# Side-chain choices in a minibinder against a Mycobacteroides tail terminator

A phenylalanine on a strand of the Mycobacteroides tail terminator offered its aromatic ring as a landing place for a 63-residue minibinder. The binder approached with two helices and their neighbouring loops, also reaching the target's N-terminal loop.

Target sequence: MGLYPPMLHPDLEKVAGIYLSGRAEVTVAVGTKLPPTPPNRTKPAPFLRTEFGGGGQINPLEFRLHTILHSYNADEDAAADTSITATALLGAASGETVNGWFISHAVADVLTHRTPDPDVPNMARYRSQATWIVTGKPLGSPITP

Starting binder: SFKPNPALVESLLGVIRWMSEEHGMSFEEAFKEIIDVLPKSNPYFAKRSRQDAYYEELKKLFQ

All structures and outcomes here were computed, with each effect judged by scoring a predicted interface, and none was confirmed by experiment. Each variant was compared with the parent sequence, the best design up to that point. Mutations always refer to the binder.

## Variant 1: S11I and H23Y

Together, S11I and H23Y were predicted to diminish binding sharply. On helix 1, S11 had hydrogen-bonded to the backbone of target G136, whereas isoleucine lay against target T135 and K137. Y23 kept the histidine's contacts with target G2 and L3 and added a bond to the M1 backbone. Neither mutation could be blamed alone.

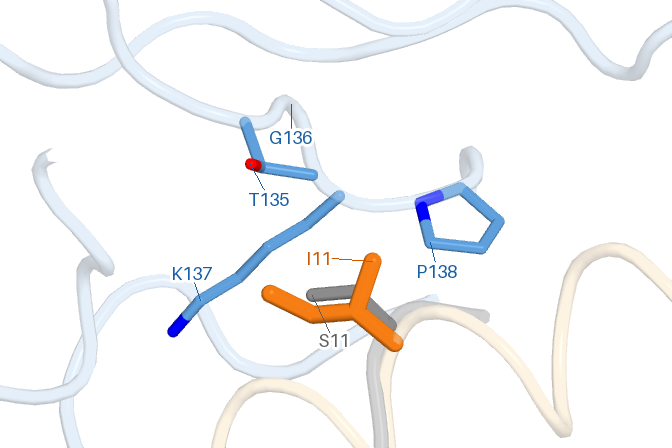
S11I beside target T135 to P138, with the old side chain gray, the new one orange and target residues blue. These views use one predicted model apiece and draw its polar contacts as dashes; the description keeps to bonds found in a majority of the models.

## Variant 2: M19R

M19R was far inferior by the score. Arginine on helix 1 preserved the contact with target Y4 and bonded to the L3 backbone, but binder M25 and E33 lost their packing against L3, and binder V15 left target P138. A charged group may have unsettled this largely nonpolar cluster.

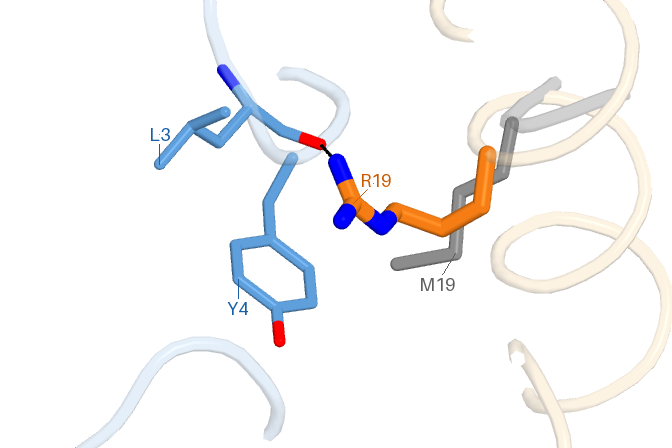
M19R with target L3 and Y4.

## Variant 3: L38K

L38K underperformed in silico. Like the leucine on helix 2, lysine rested against target L61 and E62, and it added a salt bridge to E62 and a hydrogen bond to target T135. The cost of stripping water from its charge perhaps outweighed both.

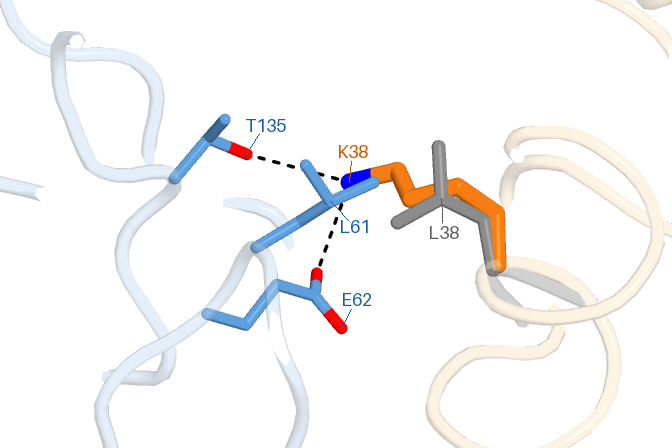
L38K among target L61, E62 and T135.

## Variant 4: S11E

S11E was predicted to diminish binding greatly. Glutamate gave up the serine's bond to the backbone of target G136 and leaned on target K137 without forming a salt bridge. A short hydroxyl side chain apparently suited this spot better than a long acid.

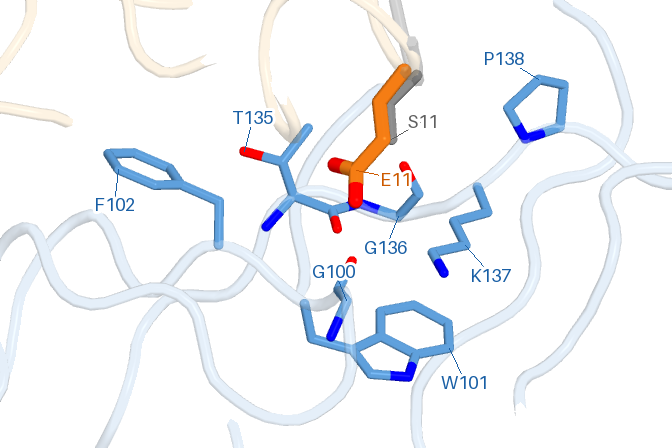
S11E near target F102, G136 and K137.

## Variant 5: W18V and V37L

The pair W18V and V37L was inferior by the score. Tryptophan on helix 1 had covered target M1, L3, Y4 and P5, of which valine reached only P5. On helix 2, L37 added target Y4 and L61 to its N59 and P60 contacts. Lost aromatic coverage was a plausible cause, although this variant did not isolate it.

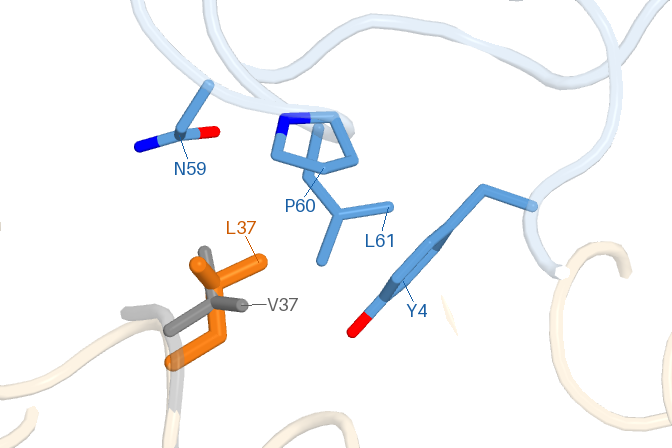
V37L with target Y4, N59, P60 and L61.

## Variant 6: W18Y

W18Y left predicted binding essentially unchanged and was not retained. Tyrosine no longer touched target M1 but still covered L3, Y4 and P5, suggesting that a single aromatic ring could supply the packing that mattered.

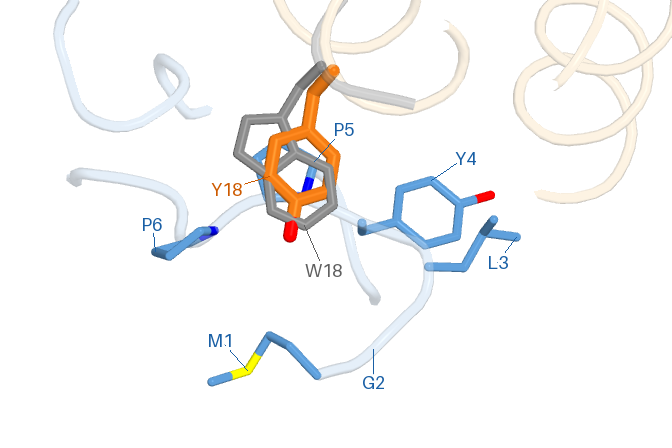
W18Y along target M1 to P6.

## Variant 7: M19F and H23N

Combining M19F with H23N gave a design that underperformed in silico. F19 touched target L3 as well as Y4, while N23 bonded to the target backbone at L3 instead of G2. Binder M25 lost contact with L3, possibly displaced by the new ring, but the two effects were inseparable.

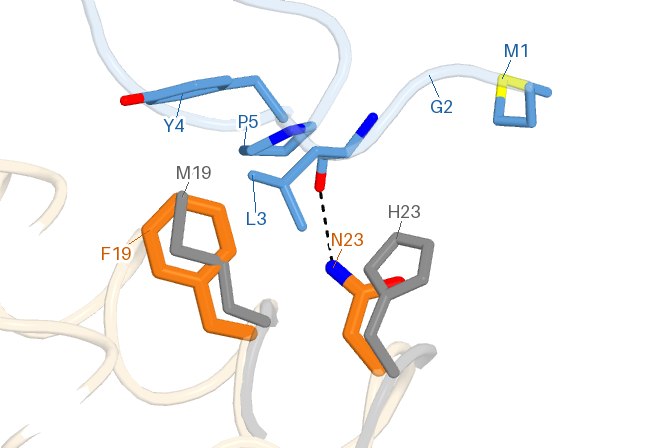
M19F and H23N beside target M1 to P5.

## Variant 8: S41N

S41N roughly matched the parent sequence by the score and was set aside. The helix 2 serine had hydrogen-bonded to target N59 and E62, whereas asparagine only grazed those residues, I58 and I133. The serine's bonds therefore seemed to contribute little.

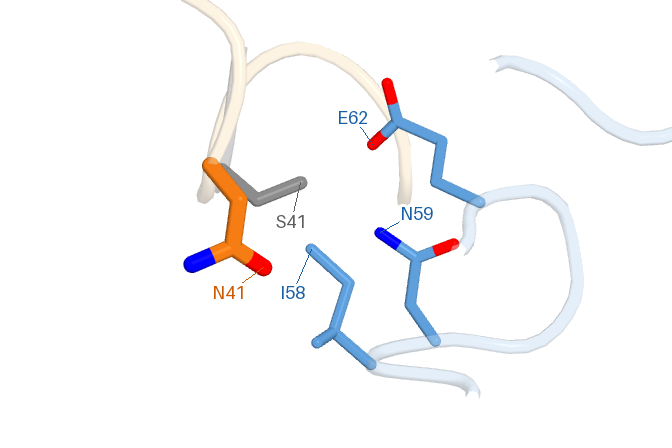
S41N near target I58, N59 and E62.

## Variant 9: S11Q

S11Q underperformed by a wide margin in silico. Glutamine kept the bond to the backbone of target G136, added another at T135, and lay against T135 and K137. Because even a neutral residue that preserved the bond fared poorly, size looked like the constraint.

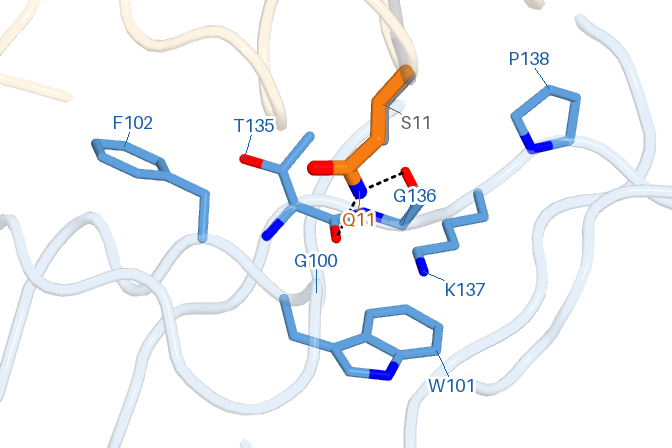
S11Q with target F102 and T135 to P138.

## Variant 10: S11Q and S41L

S11Q with S41L was far inferior by the score. Q11 bonded to the target backbone at T135 instead of G136, and L41 exchanged hydrogen bonds to target N59 and E62 for packing against N59. S11Q alone had already caused a large drop, which leucine did not rescue.

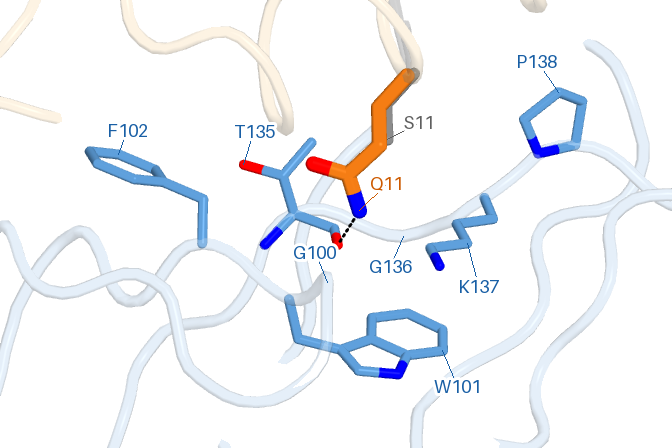
S11Q in the double mutant, near target T135, G136 and K137.

## Variant 11: A7V and E33K

A7V and E33K were jointly predicted to boost binding, and both entered the parent sequence. On helix 1, alanine had only skimmed target T97 and G100, whereas valine settled against both and W101. On helix 2, K33 kept the glutamate's contact with target L3 and its backbone bond to Y4, and added packing against Y4, as did binder V37.

Broader nonpolar contact probably helped, though neither mutation earned sole credit. The gain came despite the loss of binder S11's bond to target G136, again suggesting that serine's size mattered most.

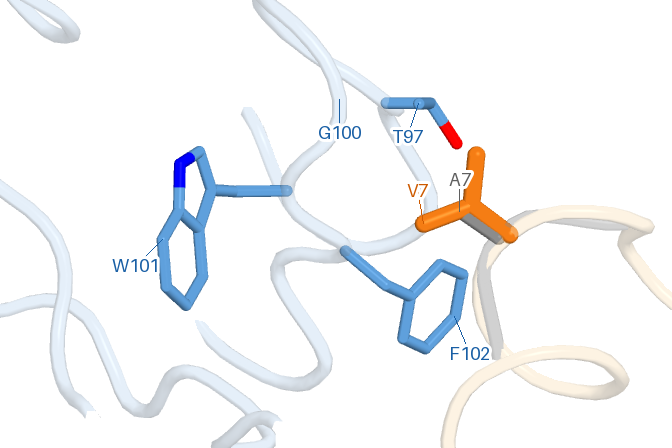
A7V with target T97, G100, W101 and F102.

## Variant 12: H23M

H23M underperformed the new parent sequence in silico. Methionine still touched target L3 but could not reproduce the histidine's hydrogen bond to the G2 backbone. The polar ring apparently offered something that packing alone did not.

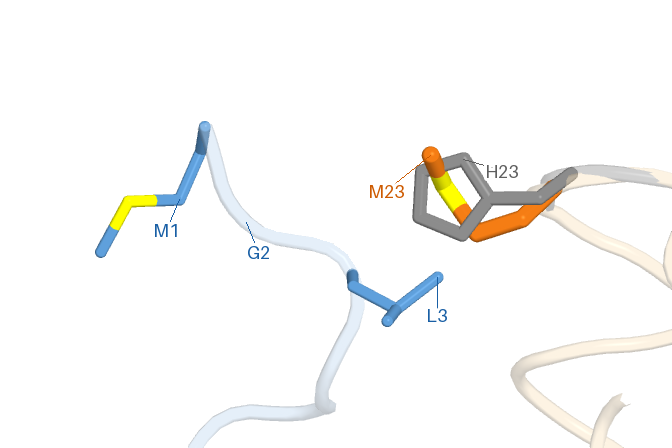
H23M beside target M1, G2 and L3.

## Variant 13: V7Q

V7Q was predicted to diminish binding. Glutamine reached target T97 and G100 but lost W101, so this patch seemed to prefer a compact hydrophobic group to a flexible amide.

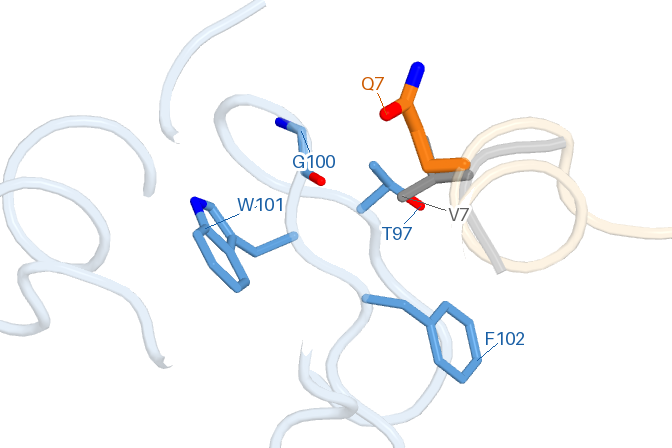
V7Q near target T97 and G100 to F102.

## Variant 14: L8A

L8A was superior by the score and was carried forward. The smaller helix 1 residue gave up target T135 but stayed against F102. Binder V7 now also reached F102, S11 regained its bond to target G136, and H23 gained one to the backbone of target L3. Trimming the leucine may have let the helix seat better, outweighing lost contacts of binder V37 with target N59 and binder S41 with target E62.

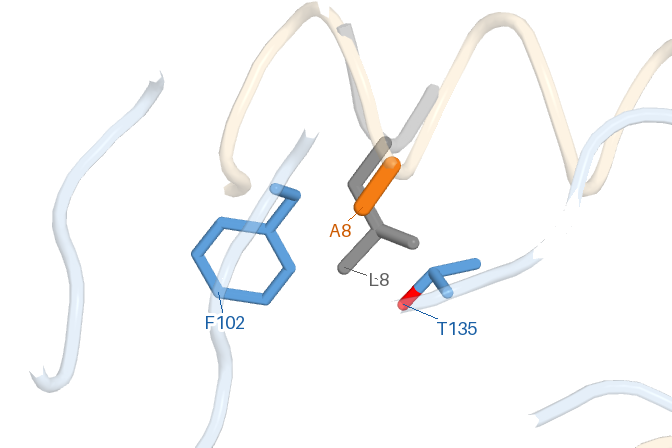
L8A with target F102 and T135.

## Variant 15: V7I and Y44A

V7I together with Y44A proved inferior by the score. Isoleucine touched the same target residues as valine. In the loop after helix 2, A44 kept target F102 but lost S104, while binder N42 lost its bond to S104 and binder F45 left target E62. These losses pointed toward the loop, without excluding a cost from isoleucine.

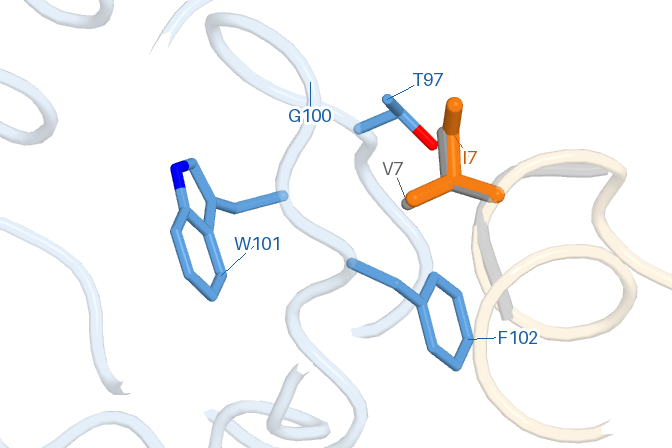
V7I beside target T97 and G100 to F102.

## Variant 16: N5Y

N5Y was predicted to diminish binding severely. From the loop before helix 1, asparagine had hydrogen-bonded to target T97 while resting on F102. Tyrosine touched target G95 and F102 but lacked that bond, suggesting a need for a small polar anchor.

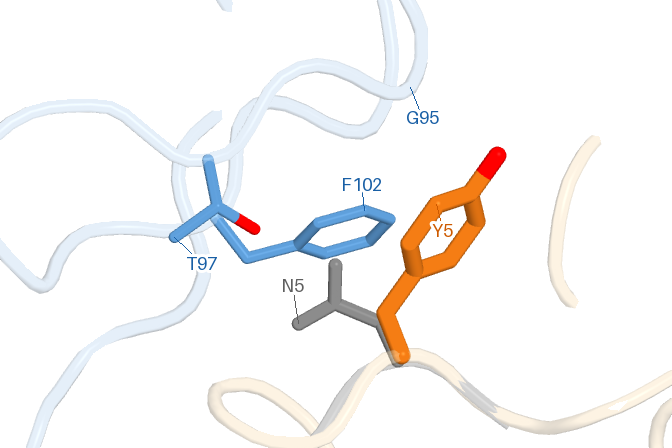
N5Y with target G95, T97 and F102.

## Variant 17: N42D

N42D outperformed the parent sequence in silico and was adopted. This loop residue kept its hydrogen bond to target S104 and its packing against E62, but traded a hydrogen bond with E62 for a close approach of like charges. That would normally be unfavorable, and the contacts did not explain the gain.

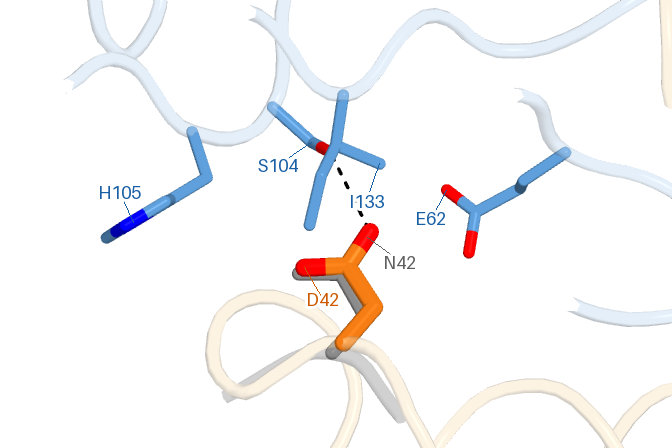
N42D among target E62, S104, H105 and I133.

## Variant 18: M19R

On the updated parent sequence, M19R was inferior by the score. Arginine again kept target Y4 and bonded to the L3 backbone, while binder W18 lost its packing with L3 and H23 its bond there, despite gains elsewhere. In both backgrounds, arginine seemed to compete with its neighbours for L3.

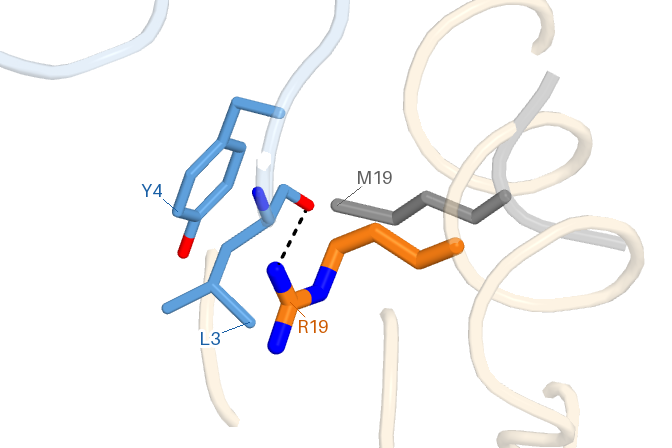
M19R in the updated binder, beside target L3 and Y4.

## Variant 19: V37L

V37L made no appreciable difference in silico and was not kept. Valine had touched target Y4, P60 and L61, but leucine retained only P60. Binder V7 and V15 also lost contacts, perhaps offset by gains at binder L12 and W18. This result hinted that W18V had caused the decline in variant 5, although the parent sequences differed.

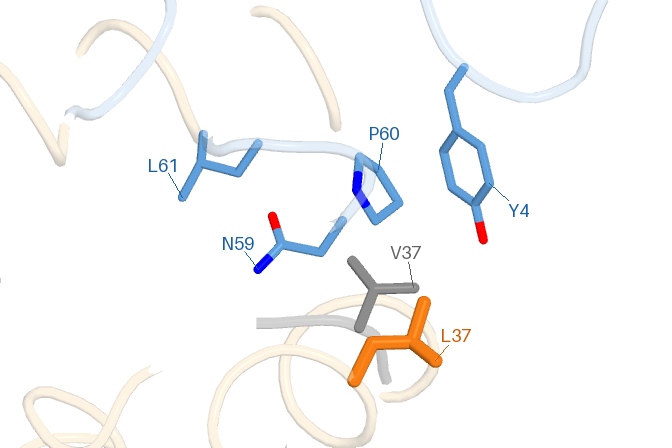
V37L in the updated binder, near target Y4 and N59 to L61.

## The final design

The best design carried A7V, L8A, E33K and N42D. It was far superior to the start by the score, and its interface was predicted with confidence.

Final binder: SFKPNPVAVESLLGVIRWMSEEHGMSFEEAFKKIIDVLPKSDPYFAKRSRQDAYYEELKKLFQ

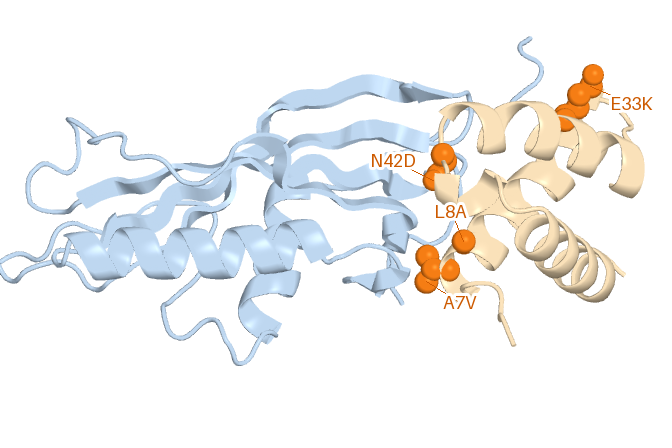
The final complex, with the target pale blue, the binder pale orange and side chains that differ from the start as orange spheres.

## What this target wants from a binder

Around target T97, F102 and G136, the predictions favored compact binder residues: a hydrogen-bonding asparagine at 5, valine at 7, alanine at 8 and serine at 11. Tyrosine at 5, glutamine at 7 and every larger residue tried at 11 were disfavored.

Along the target's N-terminal loop, they favored an aromatic ring at binder position 18, methionine over arginine at 19, and histidine at 23. Lysine suited position 33, though it was introduced only alongside A7V.

Near target L61, E62 and S104, they favored leucine at binder position 38, aspartate at 42 and, less certainly, tyrosine at 44, while 37 and 41 tolerated modest changes. The predictions argued against placing positive charges at the nonpolar positions 19 and 38, even when these brought new hydrogen bonds or a salt bridge.